An arginine on an exposed loop is the most distinctive residue of this site on a bacterial AMP-binding protein. Beside its positive charge lies a largely nonpolar surface, formed mainly by helices.

Target sequence: TEVDYPKEKTIVDLFLEQVSKTPEAIAVVFEGEELSYKELDNRSNQLGHYLQDQGVEPDDLVGICLDRSLEMLIGILGILKSGGAYVPIDPEYPKDRIDYMLDDAGIRLVLSIETSVDVIANREDLS

The starting design is a 64-residue minibinder: MKRRKFSVIIIGDDEDGEEDLREGEVYEVEYDDDESIEEILERAREEKLEEFGEDAVILILAED

Folding the sequences together gives this model.
Amino acid sequence: TEVDYPKEKTIVDLFLEQVSKTPEAIAVVFEGEELSYKELDNRSNQLGHYLQDQGVEPDDLVGICLDRSLEMLIGILGILKSGGAYVPIDPEYPKDRIDYMLDDAGIRLVLSIETSVDVIANREDLS
Amino acid sequence: MKRRKFSVIIIGDDEDGEEDLREGEVYEVEYDDDESIEEILERAREEKLEEFGEDAVILILAED
């Protein structure tokens, strides 16, 4: 079976399949903003490569601490494309609670946008 | 009426109003032979928005 074996499709596989079929179709709409499958693919690829450059290895946990947004979806796909596993963190939780959750889970890298910069800054000194 | 299955990523609220993220959920949508794939994708997204709310984030993925 080493030459020819069954392949299970991941979420990334299914996404890439749809990008190939309908690159120009609108993939997601949120608060009046739109991204096509191709645009979403491009943005998530860039993030995935960035995460790998930051040392993300297969099955590493990467926090995602974003408000609901198109960026959250890009983040999810980017983390998966990097080979990591995402861990959702509610950005509205108190900072102390977020810090505890990250330390308890051993998460060293967290995606956020400017409204959550303090959380990222606390994690940037991880080795 | 034909039916088509998709996998879906959904970011929305649960019953308690907490952020809920679902991935890999399978969803069937009915369609006519004269609908393009783009029209089917748009309707599938709209149906999920009706179910989860207009402020949900819905991504339709390829069928198995």
């Amino acid at each position: 079976t080493e030459v020819d074996y069954p392949k299970e499709k991941t979420i990334v596989d299914l996404f890439l399949e749809q990008v190939s079929k309908t690159p120009e179709a609108i993939a997601v709409v949120f608060e009046g903003e739109e991204l096509s499958y191709k645009e979403l693919d491009n943005r998530s690829n860039q993030l995935g490569h960035y995460l790998q450059d930051q040392g993300v290895e297969p099955d590493d946990l990467v926090g995602i601490c974003l408000d609901r947004s198109l960026e959250m979806l890009i983040g999810i796909l980017g983390i998966l494309k990097s080979g990591g596993a995402y861990v959702p963190i509610d950005p509205e939780y108190p900072k102390d609670r977020i810090d505890y959750m990250l330390d308890d889970a051993g998460i060293r890298l967290v995606l956020s946008i400017e409204t959550s910069v303090d959380v990222i800054a606390n994690r940037e000194d991880l080795s | 009426m034909k039916r088509r299955k998709f996998s879906v990523i959904i970011i929305g609220d649960d019953e308690d109003g907490e952020e809920d993220l679902r991935e890999g959920e399978v969803y069937e949508v009915e369609y006519d032979d004269d609908e393009s794939i783009e029209e089917i994708l748009e309707r599938a997204r709209e149906e999920k928005l009706e179910e989860f709310g207009e402020d949900a984030v819905i991504l339709i993925l390829a069928e198995d």

The arginine, target Arg68, initially meets binder Asp13, Glu19 and Asp55, while the binder's three strands and its helix cover the neighboring surface. All structures and outcomes here are a structural model's predictions, plausible but untested by experiment. Each candidate makes substitutions in the parent, the best binder so far.

## Candidate 1

With alanine in place of Glu19 and proline in place of Arg45, predicted affinity falls sharply. The model finds no reliable complex. In the parent, Glu19 forms a salt bridge with target Arg68, and Arg45 hydrogen-bonds to the backbone of target Ile26. Neither replacement can do the same, and proline may also distort the binder's helix.

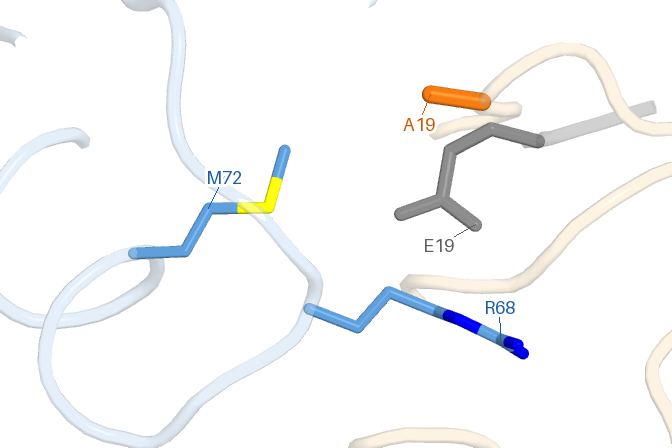
Alanine in place of Glu19 near target Arg68 and Met72, with the old side chain gray, the new orange and target residues blue. Here and below, any dashes link polar atoms that lie close in one sampled model; the discussion ignores those that don't recur across predictions.

## Candidate 2

Phenylalanine in place of Gly24, tyrosine in place of Asp55 and methionine in place of Leu59 greatly underperform in silico. No dependable placement emerges. Tyrosine gives up Asp55's salt bridge with target Arg68, and methionine may fit poorly among target Phe15, Ala27, Tyr37, Leu40 and Leu73, but the effects cannot be separated.

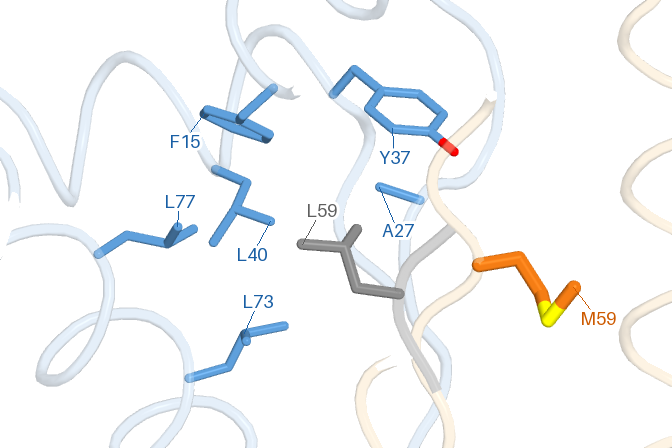
Methionine in place of Leu59, overlaid on the parent's pose near target Phe15, Tyr37 and Leu73.

## Candidate 3

Proline in place of Glu15 and valine in place of Leu21 leave predicted binding about the same. Loop position 15 makes no lasting contact either way, and valine still reaches target Ile76 and Tyr86, so a smaller nonpolar group seems sufficient. The parent stays.

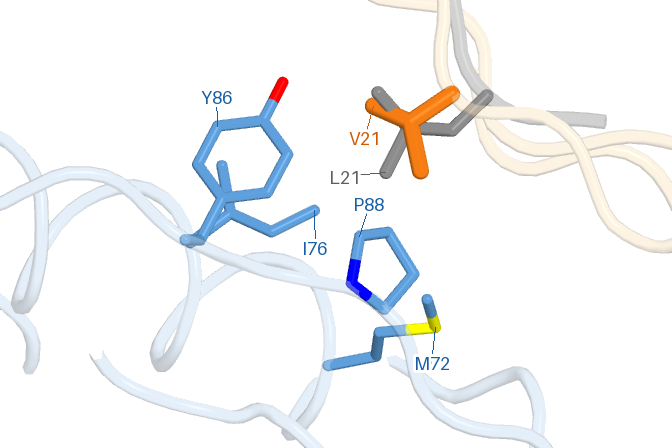
Valine in place of Leu21, beside target Ile76 and Tyr86.

## Candidate 4

Alanine in place of Gly12, lysine in place of Asp13 and glutamate in place of Val57 are predicted to weaken binding severely. The binder's position becomes uncertain. Lysine probably turns Asp13's attraction to target Arg68 into repulsion, while glutamate puts charge where valine rests against target Phe30 and Leu73.

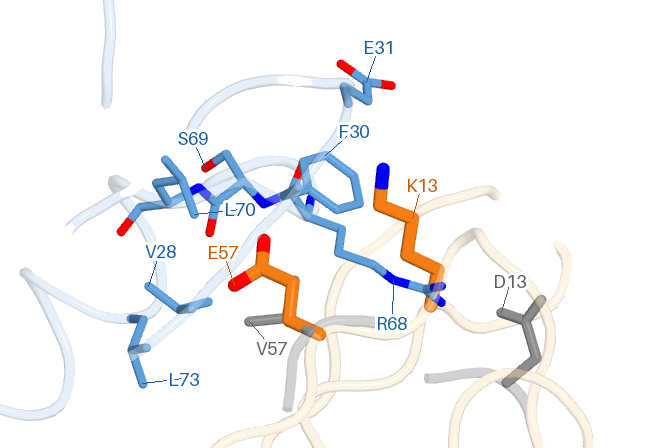
Glutamate in place of Val57 and lysine in place of Asp13, overlaid on the parent's pose near target Phe30, Arg68 and Leu73.

## Candidate 5

Valine in place of Ile58 is level with the parent by the score. Both side chains only graze target Ala27 and Val28, which likely explains the indifference. The starting design remains the parent.

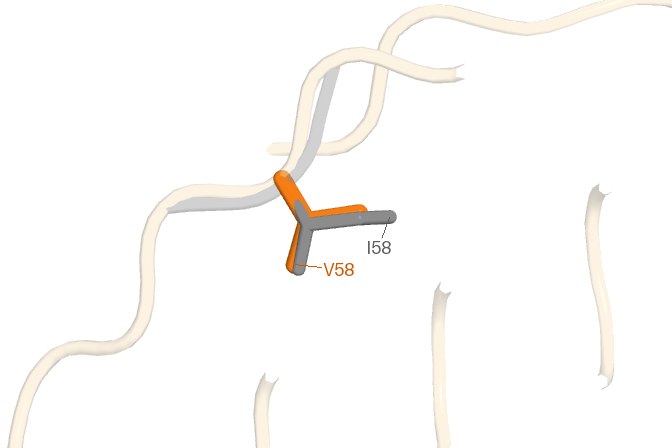
Valine in place of Ile58, with no target residue near enough to draw.

## Candidate 6

Glutamine in place of Glu19, phenylalanine in place of Glu35 and proline in place of Ala62 together outperform the parent in silico. Position 19 trades its salt bridge with target Arg68 for a hydrogen bond to the backbone of target Leu66, packing against target Met72 and a backbone hydrogen bond to target Asp90. Position 35 still has no stable contact, and proline keeps alanine's contact with target Gln18. Glutamine is a plausible contributor, though it is not tested alone. All three substitutions carry forward.

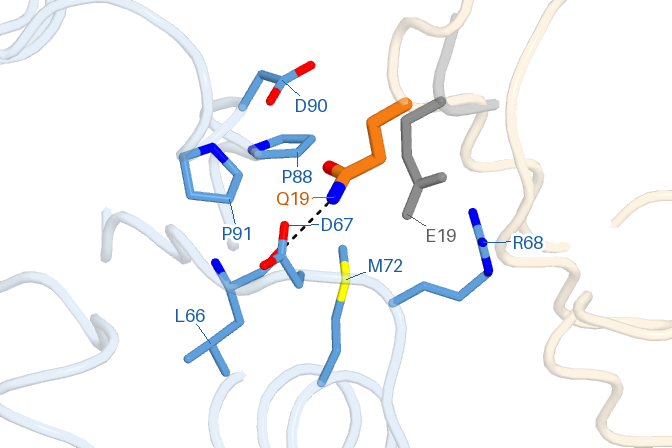
Glutamine in place of Glu19, near target Leu66, Arg68, Met72 and Asp90.

## Candidate 7

With leucine in place of Glu18, glutamate in place of Leu21 and histidine in place of Asp64, predicted binding is weaker. Position 18 is peripheral. Glu21 touches target Met72 but loses leucine's contacts with target Ile76 and Tyr86, a patch probably ill suited to charge. Position 64 exchanges a backbone hydrogen bond to target Lys21 for contact with target Leu14.

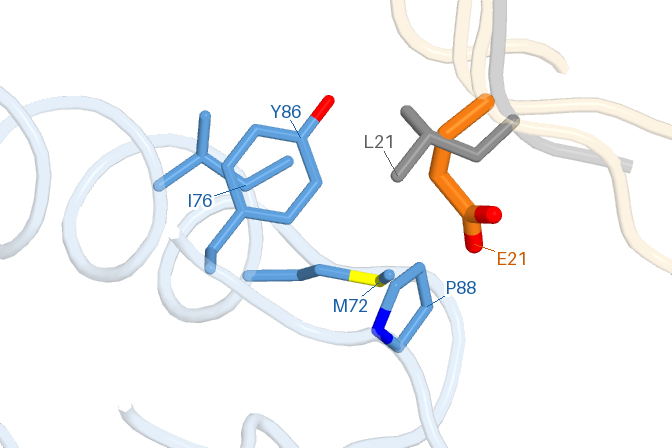
Glutamate in place of Leu21, with target Met72, Ile76, Tyr86 and Pro88.

## Candidate 8

A binder with leucine in place of Ile11, lysine in place of Leu41 and phenylalanine in place of Val57 is far inferior by the score. The model cannot settle on a complex. The parent's Ile11 and Val57 both lie against target Arg68 and Leu73, where altered branching or a bulky ring may not fit. Lysine also brings charge toward target Tyr37.

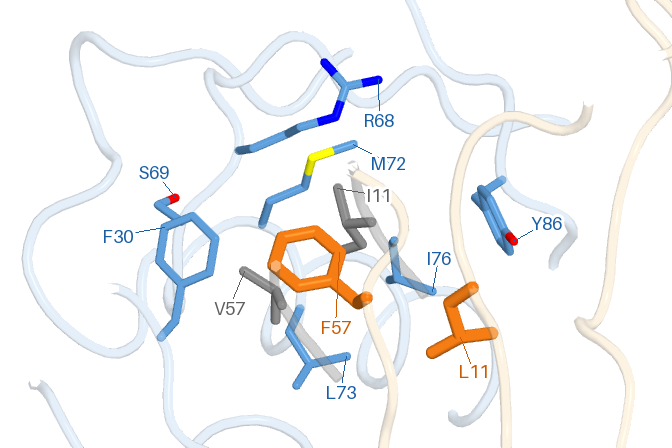
Phenylalanine in place of Val57 and leucine in place of binder Ile11, near target Phe30, Arg68 and Leu73.

## Candidate 9

Given leucine in place of Glu38, arginine in place of Leu61 and leucine in place of Glu63, predicted affinity falls steeply. No credible binding arrangement remains. Glu38 only skims the target and Glu63 touches target Leu14, but Leu61 nestles among target Ile11, Leu14 and Phe15. Charge in that nonpolar patch is the likeliest problem.

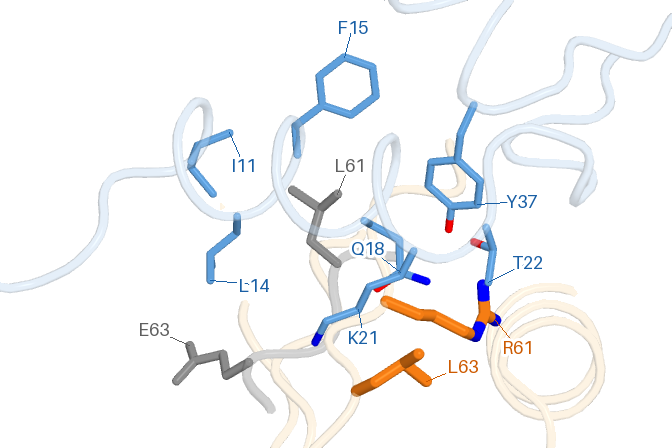
Arginine in place of Leu61 and leucine in place of Glu63, overlaid on the parent's pose near target Ile11, Leu14 and Phe15.

## Candidate 10

Histidine in place of Leu41 underperforms in silico. It hydrogen-bonds to target Tyr37, where leucine offers nonpolar contact, and binder Ile37 loses touch with target Thr22. The new bond apparently does not repay the lost packing.

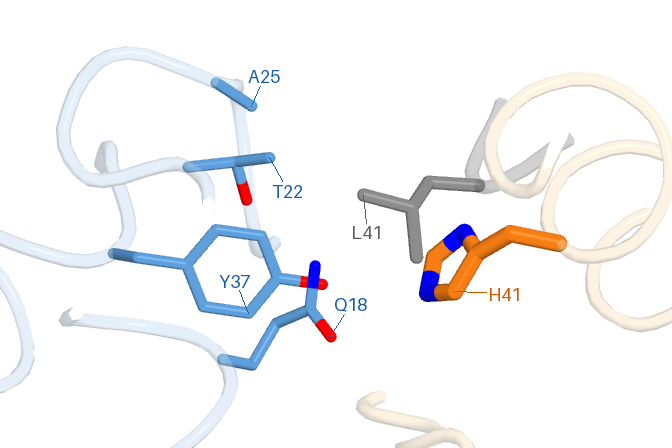
Histidine in place of Leu41, near target Thr22 and Tyr37.

## Candidate 11

Proline in place of Gly12, glutamine in place of Glu38 and arginine in place of Pro62 are predicted to weaken binding greatly. The resulting complex is too uncertain to interpret. In the parent, Gly12 and Glu38 make only glancing contact, while Pro62 leans on target Gln18. Proline lacks a backbone amide hydrogen, so at position 12 it may disrupt the first strand.

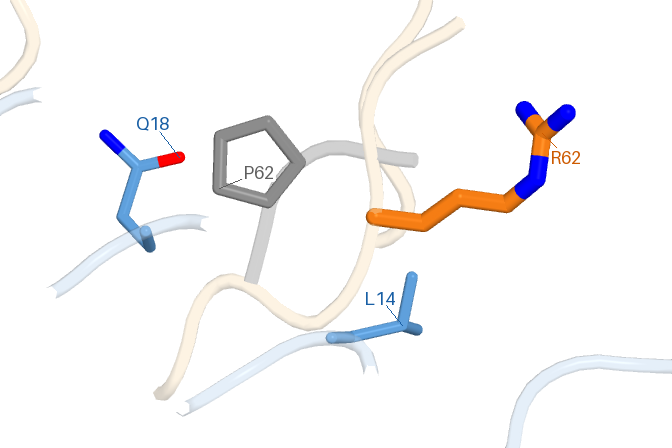
Arginine in place of Pro62, overlaid on the parent's pose near target Leu14 and Gln18.

## Candidate 12

With alanine in place of Gly12, predicted affinity rises. Both residues merely brush target Arg68, so contacts do not explain the gain; alanine may steady the strand by limiting backbone freedom. This becomes the parent, and it suggests that the other substitutions account for Candidate 4.

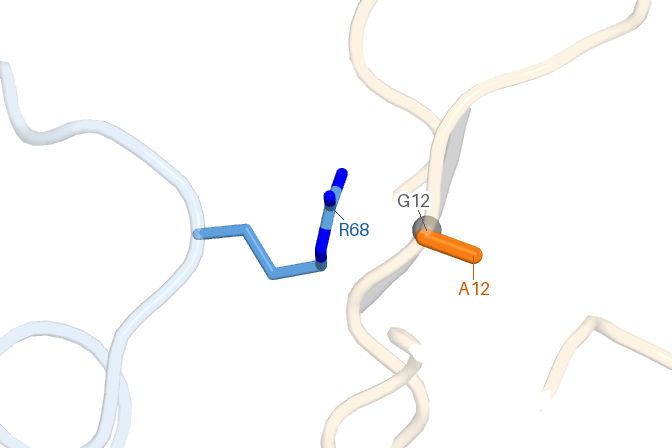
Alanine in place of Gly12, beside target Arg68.

## Candidate 13

Methionine in place of Gln19, alanine in place of Ile37 and arginine in place of Leu41 roughly match the parent in silico. Methionine keeps contact with target Met72 but loses the bond to target Leu66, and alanine no longer reaches target Thr22. Arginine still lies against target Tyr37, perhaps using its aliphatic stem as leucine uses its branches. None carries forward.

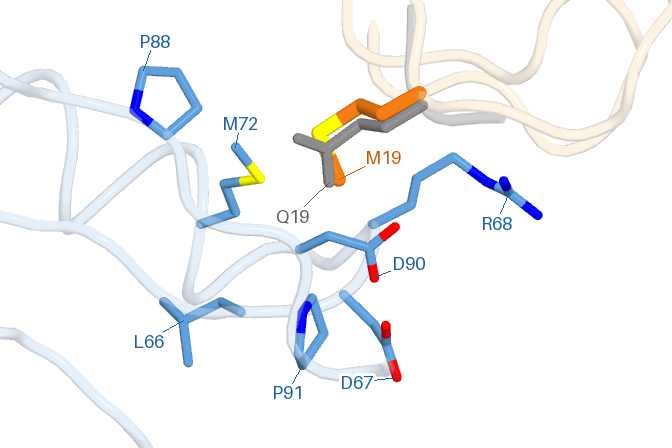
Methionine in place of Gln19, near target Leu66 and Met72.

## Candidate 14

With tyrosine in place of Arg45, valine in place of Ala56 and tyrosine in place of Leu59, predicted binding is much weaker. The binder cannot be placed reliably. Ala56 is marginal to the interface, but Arg45 bonds to the backbone of target Ile26, and Leu59 fills a pocket that may be too tight for tyrosine. Both candidates that alter Leu59 fare badly, though neither isolates it.

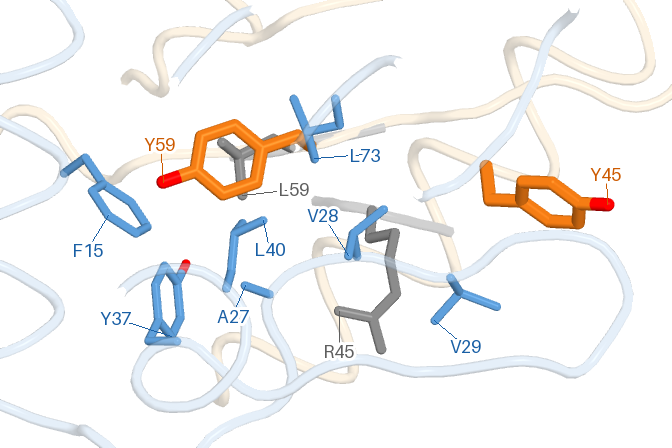
Tyrosines in place of Leu59 and Arg45, near target Phe15, Ala27, Tyr37 and Leu73.

## Candidate 15

Isoleucine in place of Leu41 and asparagine in place of Asp64 are predicted to strengthen binding. Isoleucine keeps contact with target Tyr37 and also reaches target Gln18. Asparagine hydrogen-bonds to target Lys21, replacing a backbone bond. Elsewhere, binder Ile9 gains packing against target Ile11 and Ile76, while binder Ile37 and Leu59 lose some. Either substitution could be responsible, and both join the parent.

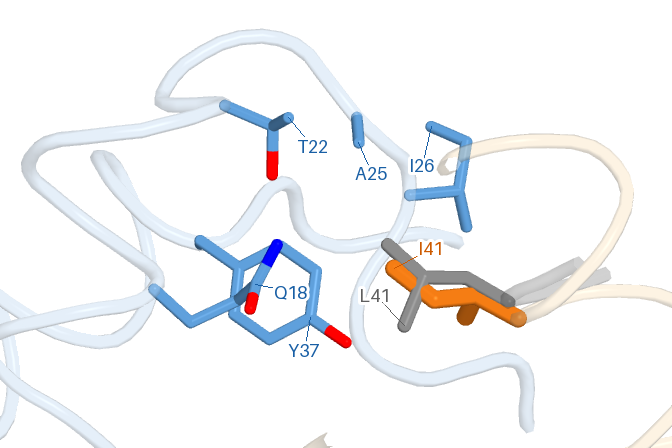
Isoleucine in place of Leu41, near target Gln18 and Tyr37.

## Candidate 16

Alanine in place of binder Ile11 and alanine in place of Gly24 give a design far inferior by the score. Ala11 still touches target Arg68 and Met72 but falls short of target Leu73, and position 24 loses its faint contact with target Ile11. Binder Gln19 gains a bond to the backbone of target Arg68 but leaves target Met72. A gap in the nonpolar packing is a likely cause, although position 24 may also need glycine's flexibility.

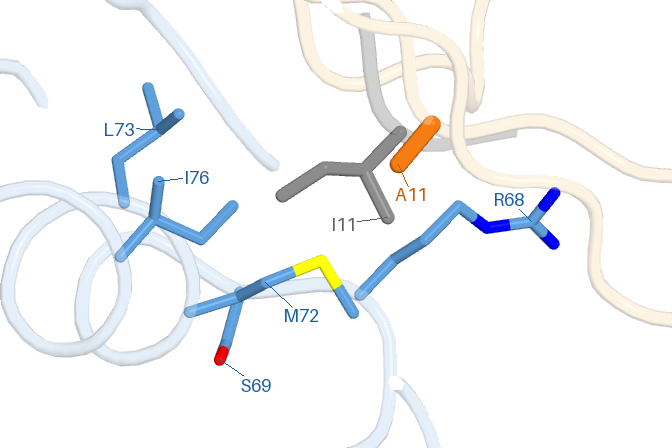
Alanine in place of binder Ile11, near target Arg68, Met72 and Leu73.

## What the target wants

The best design is Candidate 15: MKRRKFSVIIIADDEDGEQDLREGEVYEVEYDDDFSIEEIIERAREEKLEEFGEDAVILILPEN

It carries Ala12, Gln19, Phe35, Ile41, Pro62 and Asn64, far outperforms the starting design in silico, and has a confidently modelled interface.

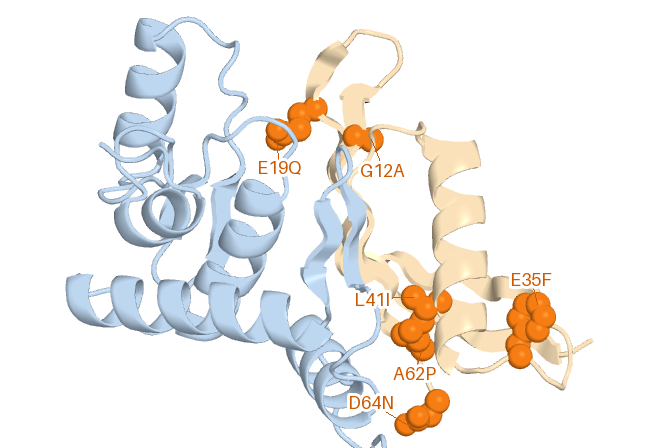
The final complex, with the target pale blue, the binder pale orange and side chains that differ from the start as orange spheres.

The predictions favor an interface carried by aliphatic side chains on the binder's strands. Binder Ile9, Ile11, Val57 and Leu59 surround target Leu73, binder Leu61 covers target Ile11, Leu14 and Phe15, and leucine or valine at position 21 meets target Ile76 and Tyr86.

Around this core, the favored design keeps Asp13 and Asp55 paired with target Arg68, Glu23 bonded to target Tyr86, and Arg45 bonded to the target backbone. Position 19 need not be acidic, since glutamine or methionine serves beside target Met72. Alanine is preferred to glycine at position 12, and position 41 appears to suit aliphatic packing against target Tyr37 better than histidine's hydrogen bond.

The predictions disfavor charge or large size changes in the core, positive charge facing target Arg68, and proline at positions 12 and 45. These cautions come from combined substitutions, so they are firmer as a pattern than for any single position.